# Nanobody variants against a CENP-V/GFA domain-containing protein from Pseudomonadota

Target sequence: MSEKFTAHGKCLCGAVTFTAAAVVKEIGACHCSMCRTWSGGPFLGLDCGTQVTFIGDVSSFSSSDWAERGFCPHCGTHLFYKLIGNQTFIMPVGLFDAQTDLVFDHQIFIDEKPSYYSFKQTTPTMTGAEVFAALAPKE

Starting nanobody (VHH), numbered sequentially rather than by an antibody scheme: QLQLVESGGGLVQAGGSLRLSCTASGSKSINGWFRQGPGKEREFVAYIRSYDGKTYYADSVKGRFTISRDNAKNTLYLQMNSLKSEDTAVYYCAAYPDGYDKEAVWGKGTRVTVSS

Predicted starting complex, target first:
Amino acid sequence: MSEKFTAHGKCLCGAVTFTAAAVVKEIGACHCSMCRTWSGGPFLGLDCGTQVTFIGDVSSFSSSDWAERGFCPHCGTHLFYKLIGNQTFIMPVGLFDAQTDLVFDHQIFIDEKPSYYSFKQTTPTMTGAEVFAALAPKE
Amino acid sequence: QLQLVESGGGLVQAGGSLRLSCTASGSKSINGWFRQGPGKEREFVAYIRSYDGKTYYADSVKGRFTISRDNAKNTLYLQMNSLKSEDTAVYYCAAYPDGYDKEAVWGKGTRVTVSS
């Protein structure tokens, strides 16, 4: 059951703060190689929709034609993965002020997860092929 | 505005081969193939990740189909070998199906008919 809530956070140095008005409480882990390069481990993200406001100077890197990854230029804190086509922000869960209702909900690209870690929680998983299969729209 | 155009479809006998191409207007990367058979929902066929070239295939086509791209021409290919009647479908290329984006940009499709 997805509920949305307003949440706040900041980068490590405090130079960038943000408010996300409609955060989905379900945490997803992405194990793909790009996310692991960016995060230094699996990317644990929250779907924050489009209503995210930043205060402070935010730098971005166009990681593909479809997405940017944002960060604080002063401390390097990774702030978001943003889908350009629909402007959706997926944000590292650790950025947010203390939250008690978050749920580790699912894992994607499980076939790219290295053998040196595993999450203890049992969740639904998807391989990369399954993720792409689920993206097939109905007519 | 991004537009995707598939080509290379046609009529082929079972056991034959076809090569599909997809081109995009603009600079967007094109990464995936999907298909829709008669009376079926659209299903995933193949994906190639731009970052490192890693490929993913549906089980039904693994070993028979090969996805590739030519970055200089912004062209995506699907080499289809050992075709079966079950491969009869309209094939669509897609941009943008990575793990967080649920909405793909689609071409108009190219029809492949495999006769037995």
């Amino acid at each position: 059951m997805s509920e949305k809530f307003t949440a706040h956070g900041k980068c490590l140095c405090g130079a960038v703060t943000f408010t996300a008005a409609a955060v989905v409480k379900e945490i997803g882990a992405c194990h793909c190689s790009m996310c692991r390069t960016w995060s230094g481990g699996p990317f644990l993200g929250l779907d924050c929709g489009t209503q995210v406001t930043f205060i402070g100077d935010v730098s971005s890197f166009s990681s593909s034609d479809w997405a940017e990854r944002g960060f604080c230029p002063h401390c390097g804190t990774h702030l978001f993965y943003k889908l350009i086509g629909n402007q959706t922000f997926i944000m590292p869960v650790g950025l947010f002020d203390a939250q008690t209702d978050l749920v580790f909900d699912h894992q994607i690209f499980i076939d790219e997860k290295p053998s040196y870690y595993s999450f203890k929680q049992t969740t639904p998983t998807m391989t990369g092929a399954e993720v792409f299969a689920a993206l097939a729209p109905k007519e | 505005q991004l537009q995707l155009v598939e080509s290379g479809g046609g009529l082929v006998q079972a056991g034959g081969s076809l090569r599909l191409s997809c081109t995009a207007s603009g600079s967007k990367s094109i990464n995936g193939w999907f298909r829709q058979g008669p009376g079926k929902e659209r299903e995933f066929v193949a994906y190639i990740r731009s970052y490192d070239g890693k490929t993913y295939y549906a089980d039904s086509v693994k070993g028979r189909f090969t996805i590739s791209r030519d970055n200089a021409k912004n062209t995506l290919y699907l080499q289809m070998n050992s075709l079966k009647s079950e491969d009869t479908a309209v094939y669509y290329c897609a941009a943008y199906p990575d793990g967080y984006d649920k909405e793909a940009v689609w071409g108009k499709g190219t029809r492949v008919t495999v006769s037995s």

Every structure and binding outcome here is a computational prediction, and none has been measured.

## Arg49→Ile

Arg49→Ile, in the nanobody's CDR2, ranks worse than the starting design, which remains the current lead. The substitution trades a long, positively charged side chain for a branched hydrophobic one. Neither sequence can be placed reliably on the target, so contacts cannot explain the difference.

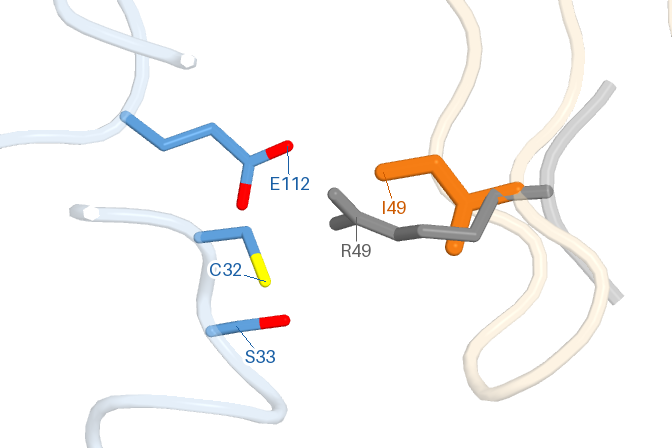
Arg49→Ile with target Cys32, Ser33 and Glu112, showing the old side chain in gray, the new one in orange and target residues in blue. Throughout, dashed lines are the polar contacts of just the one model drawn; the discussion ignores those that don't recur across predictions.

## Pro97→Leu

Pro97→Leu in CDR3 outperforms the starting design in silico and is carried forward. The model now settles on a binding mode, with Leu97 resting against the target's loop residue Trp66 and strand residue Leu83. Leucine suits that hydrophobic surface, and removing proline's backbone restriction may also help CDR3 adopt a fitting shape.

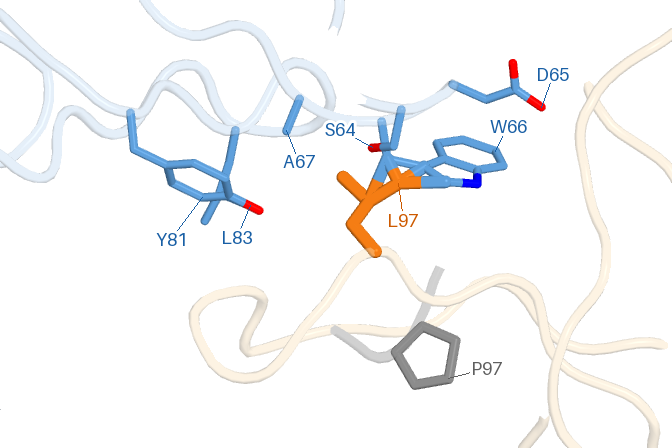
Pro97→Leu with target Trp66, Tyr81 and Leu83, the old binder laid onto the new pose.

## Tyr51→Ile/Asp52→His

The CDR2 pair Tyr51→Ile/Asp52→His ranks far worse than the current lead. In the lead, binder Tyr51 lies against target Met34, while binder Asp52 hydrogen-bonds to Ser33 on the same target helix. The variant has no dependable placement. Isoleucine lacks tyrosine's aromatic face and histidine changes the size and charge of the hydrogen-bonding group, so either could be responsible.

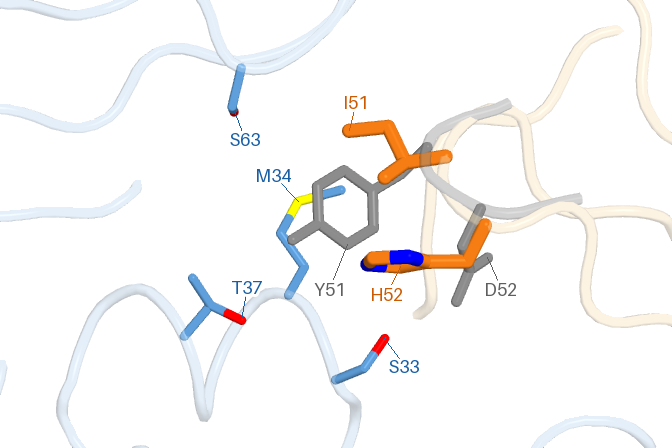
Tyr51→Ile/Asp52→His with target Ser33, Met34, Thr37 and Ser63.

## Tyr51→Ile/Lys102→Leu

Combining Tyr51→Ile with Lys102→Leu in CDR3 is computed to be unfavorable. It removes both the ring that meets target Met34 and the charge that forms a salt bridge with target Asp47, and the predicted complex becomes uncertain. Tyr51→Ile is shared with the previous variant, which makes it a suspect, but neither comparison isolates it.

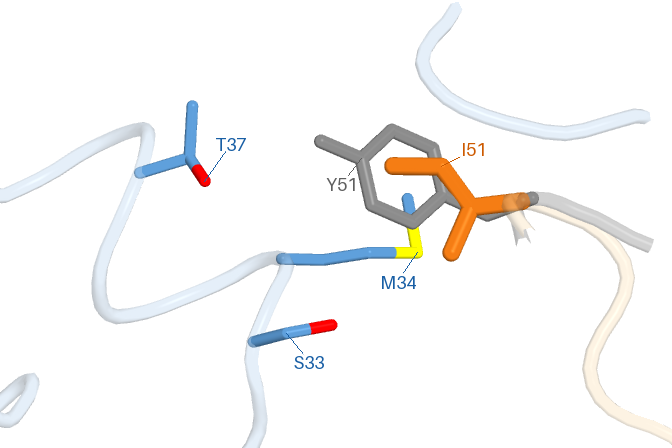
Tyr51→Ile with target Ser33, Met34 and Thr37, the variant laid onto the earlier design's pose.

## Arg49→Asn

Arg49→Asn underperforms the current lead in silico by a wide margin. The lead's Arg49 hydrogen-bonds to target Ser33, lies along Met34 and forms a salt bridge with Glu112, linking separate helices. With asparagine, no convincing binding mode emerges. Polarity alone appears insufficient, probably because asparagine has neither the reach nor the charge of arginine.

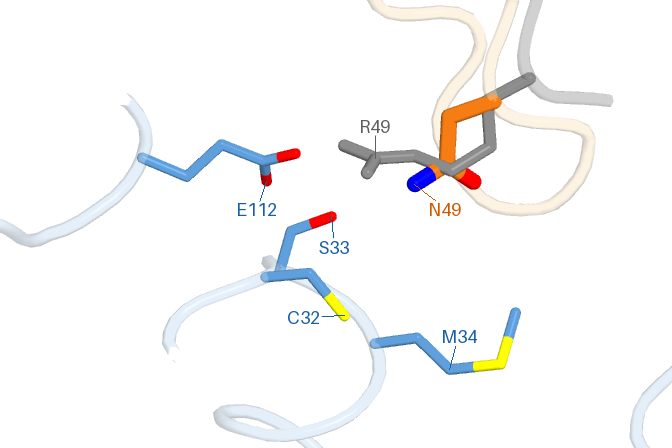
Arg49→Asn with target Cys32, Ser33, Met34 and Glu112.

## Tyr51→Leu/Leu97→Trp

With Tyr51→Leu/Leu97→Trp, the design ranks much worse. These binder positions previously met target Met34 and the Trp66/Leu83 patch, respectively, and the variant cannot be positioned with confidence. Tryptophan may be too bulky for the space that leucine fills, or losing the aromatic ring at position 51 may be the main cost.

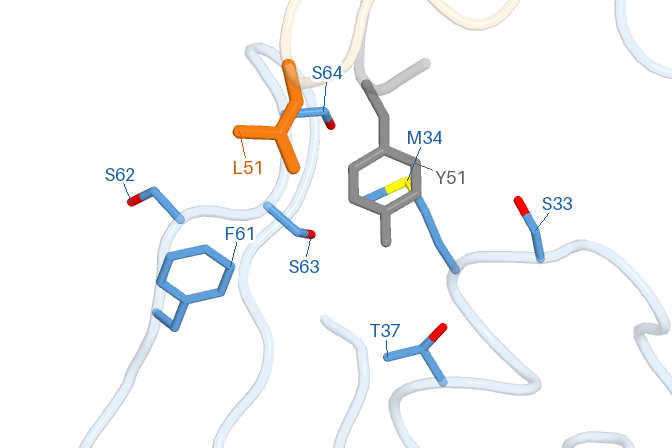
Tyr51→Leu with target residues including Ser33, Met34, Thr37 and Phe61.

## Asp52→Ser/Asp101→Phe

Asp52→Ser/Asp101→Phe is computed to be strongly unfavorable. In the current lead, Asp52 hydrogen-bonds to target Ser33, and CDR3's Asp101 sits against target Leu83. Phenylalanine would ordinarily suit a leucine neighbor, yet the variant lacks a reliable pose. The ring may crowd the interface, or serine may be too short to keep the hydrogen bond.

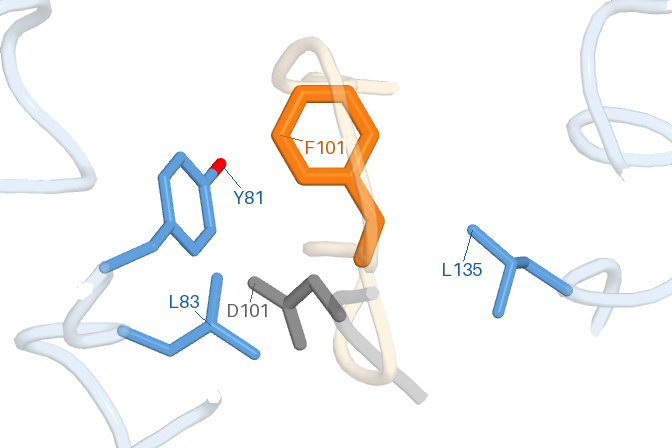
Asp101→Phe with target Tyr81, Leu83 and Leu135.

## Arg49→Ile on the Leu97 background

Applied to the current lead, Arg49→Ile ranks far worse. Isoleucine could in principle offer target Met34 a hydrophobic surface, but it cannot reproduce arginine's polar links to Ser33 and Glu112. The binding mode becomes unresolved, as it does with asparagine, suggesting that length and charge both matter here.

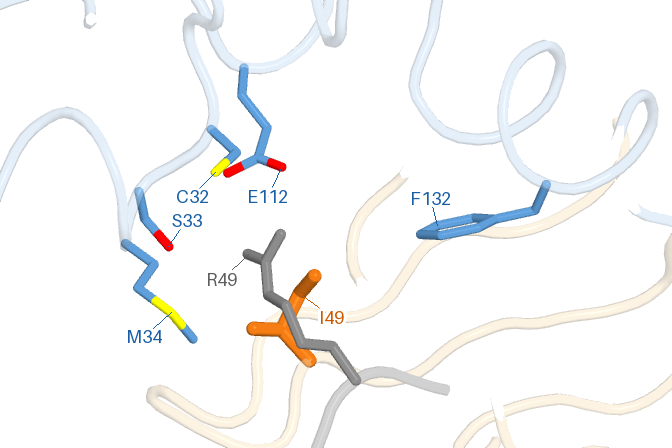
Arg49→Ile with target Ser33, Met34, Glu112 and Phe132.

## Asp98→Gly

In CDR3, Asp98→Gly heavily underperforms in silico. The aspartate both touches and hydrogen-bonds to Tyr81 on a target strand, whereas the glycine variant has no well-defined placement. Deleting the side chain removes those interactions, and glycine's flexibility may also loosen the loop.

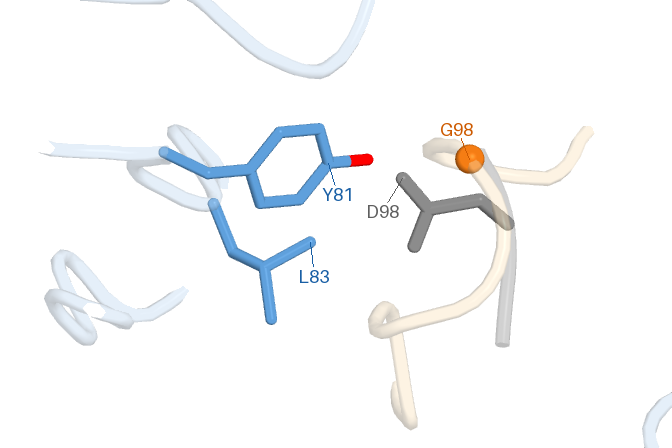
Asp98→Gly with target Tyr81 and Leu83.

## Lys102→Tyr

The Lys102→Tyr variant ranks worse than the current lead. Neutral tyrosine cannot replace lysine's salt bridge to target Asp47, and the model is no longer sure where the nanobody sits. The lost charge is one possible cause, and the bulk of the ring is another.

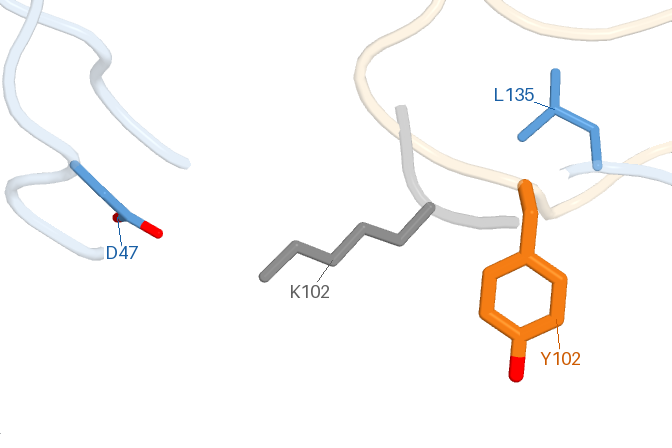
Lys102→Tyr with target Asp47 and Leu135.

## Lys102→Arg

Lys102→Arg is computed to be unfavorable, so lysine stays. Arginine keeps the positive charge needed to pair with target Asp47, but this variant also yields no trustworthy complex. Charge alone therefore does not explain the preference. Lysine's slimmer tip may fit better, although the contacts do not establish that.

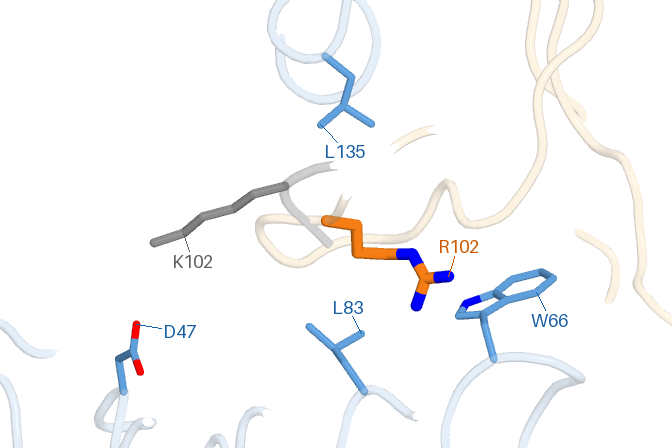
Lys102→Arg with target Asp47, Trp66, Leu83 and Leu135.

## Leu97→Met

Leu97→Met ranks about level with the current lead and is not carried forward. Methionine keeps the contact with target Trp66 and exchanges Leu83 for Ser64. Elsewhere, binder framework residue Arg42 gains a salt bridge to target Glu139, with no net benefit to the ranking. Position 97 seems to tolerate another flexible hydrophobic side chain of similar size.

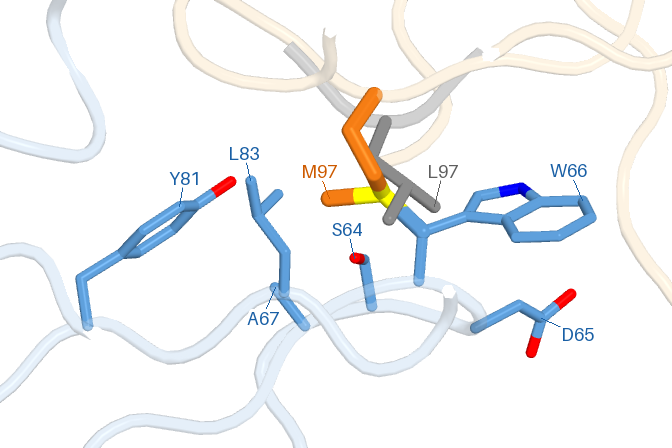
Leu97→Met with target Ser64, Trp66, Tyr81 and Leu83.

## Lys28→Val

Lys28→Val in CDR1 ranks better, and it joins Leu97 in the current lead. Lysine hydrogen-bonds to the backbone of target Asp65 and leans on both Asp65 and Trp66, while valine simply rests against Asp65.

Since contacts are lost, they do not readily explain the gain. A compact side chain may cost less to immobilize, or it may help shape CDR1 against this target loop.

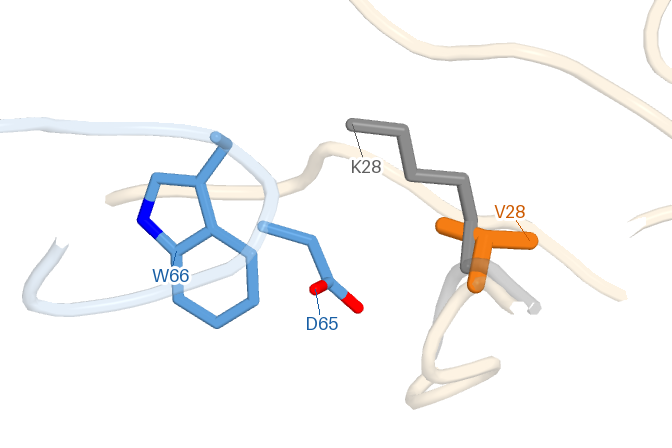
Lys28→Val with target Asp65 and Trp66.

## Arg49→Ile/Lys54→Asn

Against the updated lead, Arg49→Ile/Lys54→Asn is computed to be highly unfavorable. Both original CDR2 residues meet target Glu112, Arg49 through its salt bridge and Lys54 through packing. The variant strips positive charge from around that glutamate and has no credible docking arrangement. Arg49→Ile alone could account for the drop, so little can be concluded about position 54.

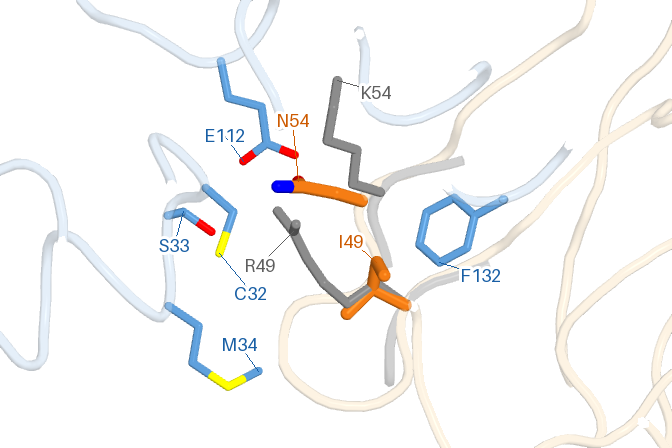
Arg49→Ile/Lys54→Asn with target Ser33, Met34, Glu112 and Phe132.

## Arg49→Ile on the Val28/Leu97 background

By itself, Arg49→Ile ranks far worse than the current lead. Arginine's links to target Ser33, Met34 and Glu112 are gone, and the placement is uncertain even with binder Lys54 retained. Whatever Val28 contributes, it does not compensate.

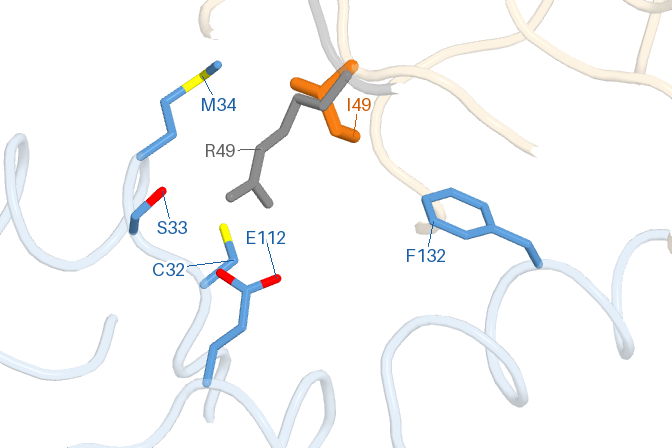
Arg49→Ile with target Cys32, Ser33, Met34, Glu112 and Phe132.

## Tyr56→Phe/Gly99→Phe

Tyr56→Phe/Gly99→Phe outperforms the current lead in silico by a large margin, and both substitutions are kept. At the edge of CDR2, Phe56 preserves tyrosine's packing against target Phe109, Gly128 and Phe132, while giving up the Ala129 contact and a hydrogen bond to Glu112.

In CDR3, Gly99 only grazes target Val131, whereas Phe99 fits against that helix residue and the strand residues His106 and Ile108. Covering this largely nonpolar surface is a plausible source of the gain, but neither substitution is tested alone, so the credit belongs to the pair.

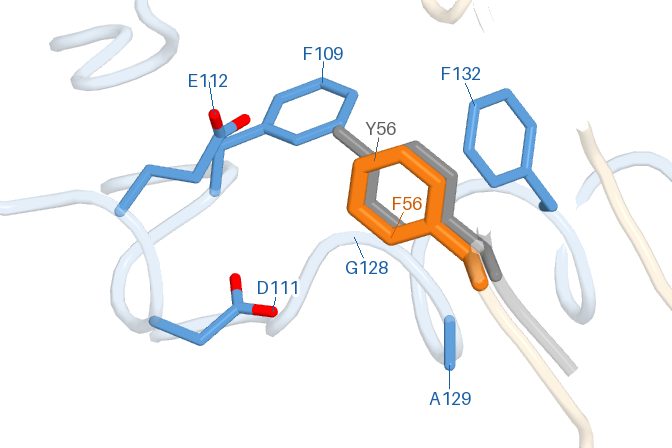
Tyr56→Phe with target Phe109, Glu112, Gly128, Ala129 and Phe132.

## Lys28→Val/Tyr56→Phe/Pro97→Leu/Gly99→Phe

The best design overall carries these four substitutions. It ranks far better than the start and has a confidently predicted interface.

Its sequence: QLQLVESGGGLVQAGGSLRLSCTASGSVSINGWFRQGPGKEREFVAYIRSYDGKTFYADSVKGRFTISRDNAKNTLYLQMNSLKSEDTAVYYCAAYLDFYDKEAVWGKGTRVTVSS

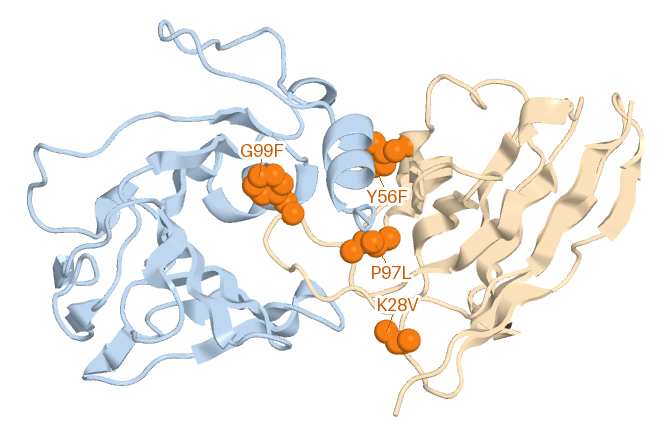
The whole complex, with the target in pale blue, the binder in pale orange and side chains that differ from the start as orange spheres.

## What this target wants from a binder

In CDR2, the predictions most clearly favor arginine at position 49, where it spans target Ser33, Met34 and Glu112. Beside it, binder Tyr51 meets target Met34 and hydrogen-bonds to Thr37, while binder Asp52 hydrogen-bonds to target Ser33 despite lying near the like-charged Glu112. Support for keeping these two neighbors comes only from paired substitutions.

In CDR3, they favor a medium-sized hydrophobic residue at 97 and aspartate at 98. In the final model, Asp98 hydrogen-bonds to target Trp66 and Tyr81, and Leu97 now contacts target Leu135. Binder Tyr100, never varied, covers target Tyr81, Leu83 and Ile90. Lysine is preferred at 102 among the residues tried, although its salt bridge is absent from the final interface.

Phenylalanines at binder positions 56 and 99 are favored together, facing target Phe109/Phe132 and His106/Ile108/Val131, respectively. The untested framework aromatics Phe34, Phe44 and Tyr47 extend this packing along the target's C-terminal region. In CDR1, compact valine is preferred over lysine at 28, next to target Asp65.

The predictions argue against shorter, neutral residues at binder position 49, proline at 97, glycine at 98, and tyrosine or arginine at 102. Aliphatic residues at 51, tryptophan at 97 and phenylalanine at 101 also warrant caution, though each appears only as part of an unfavorable pair.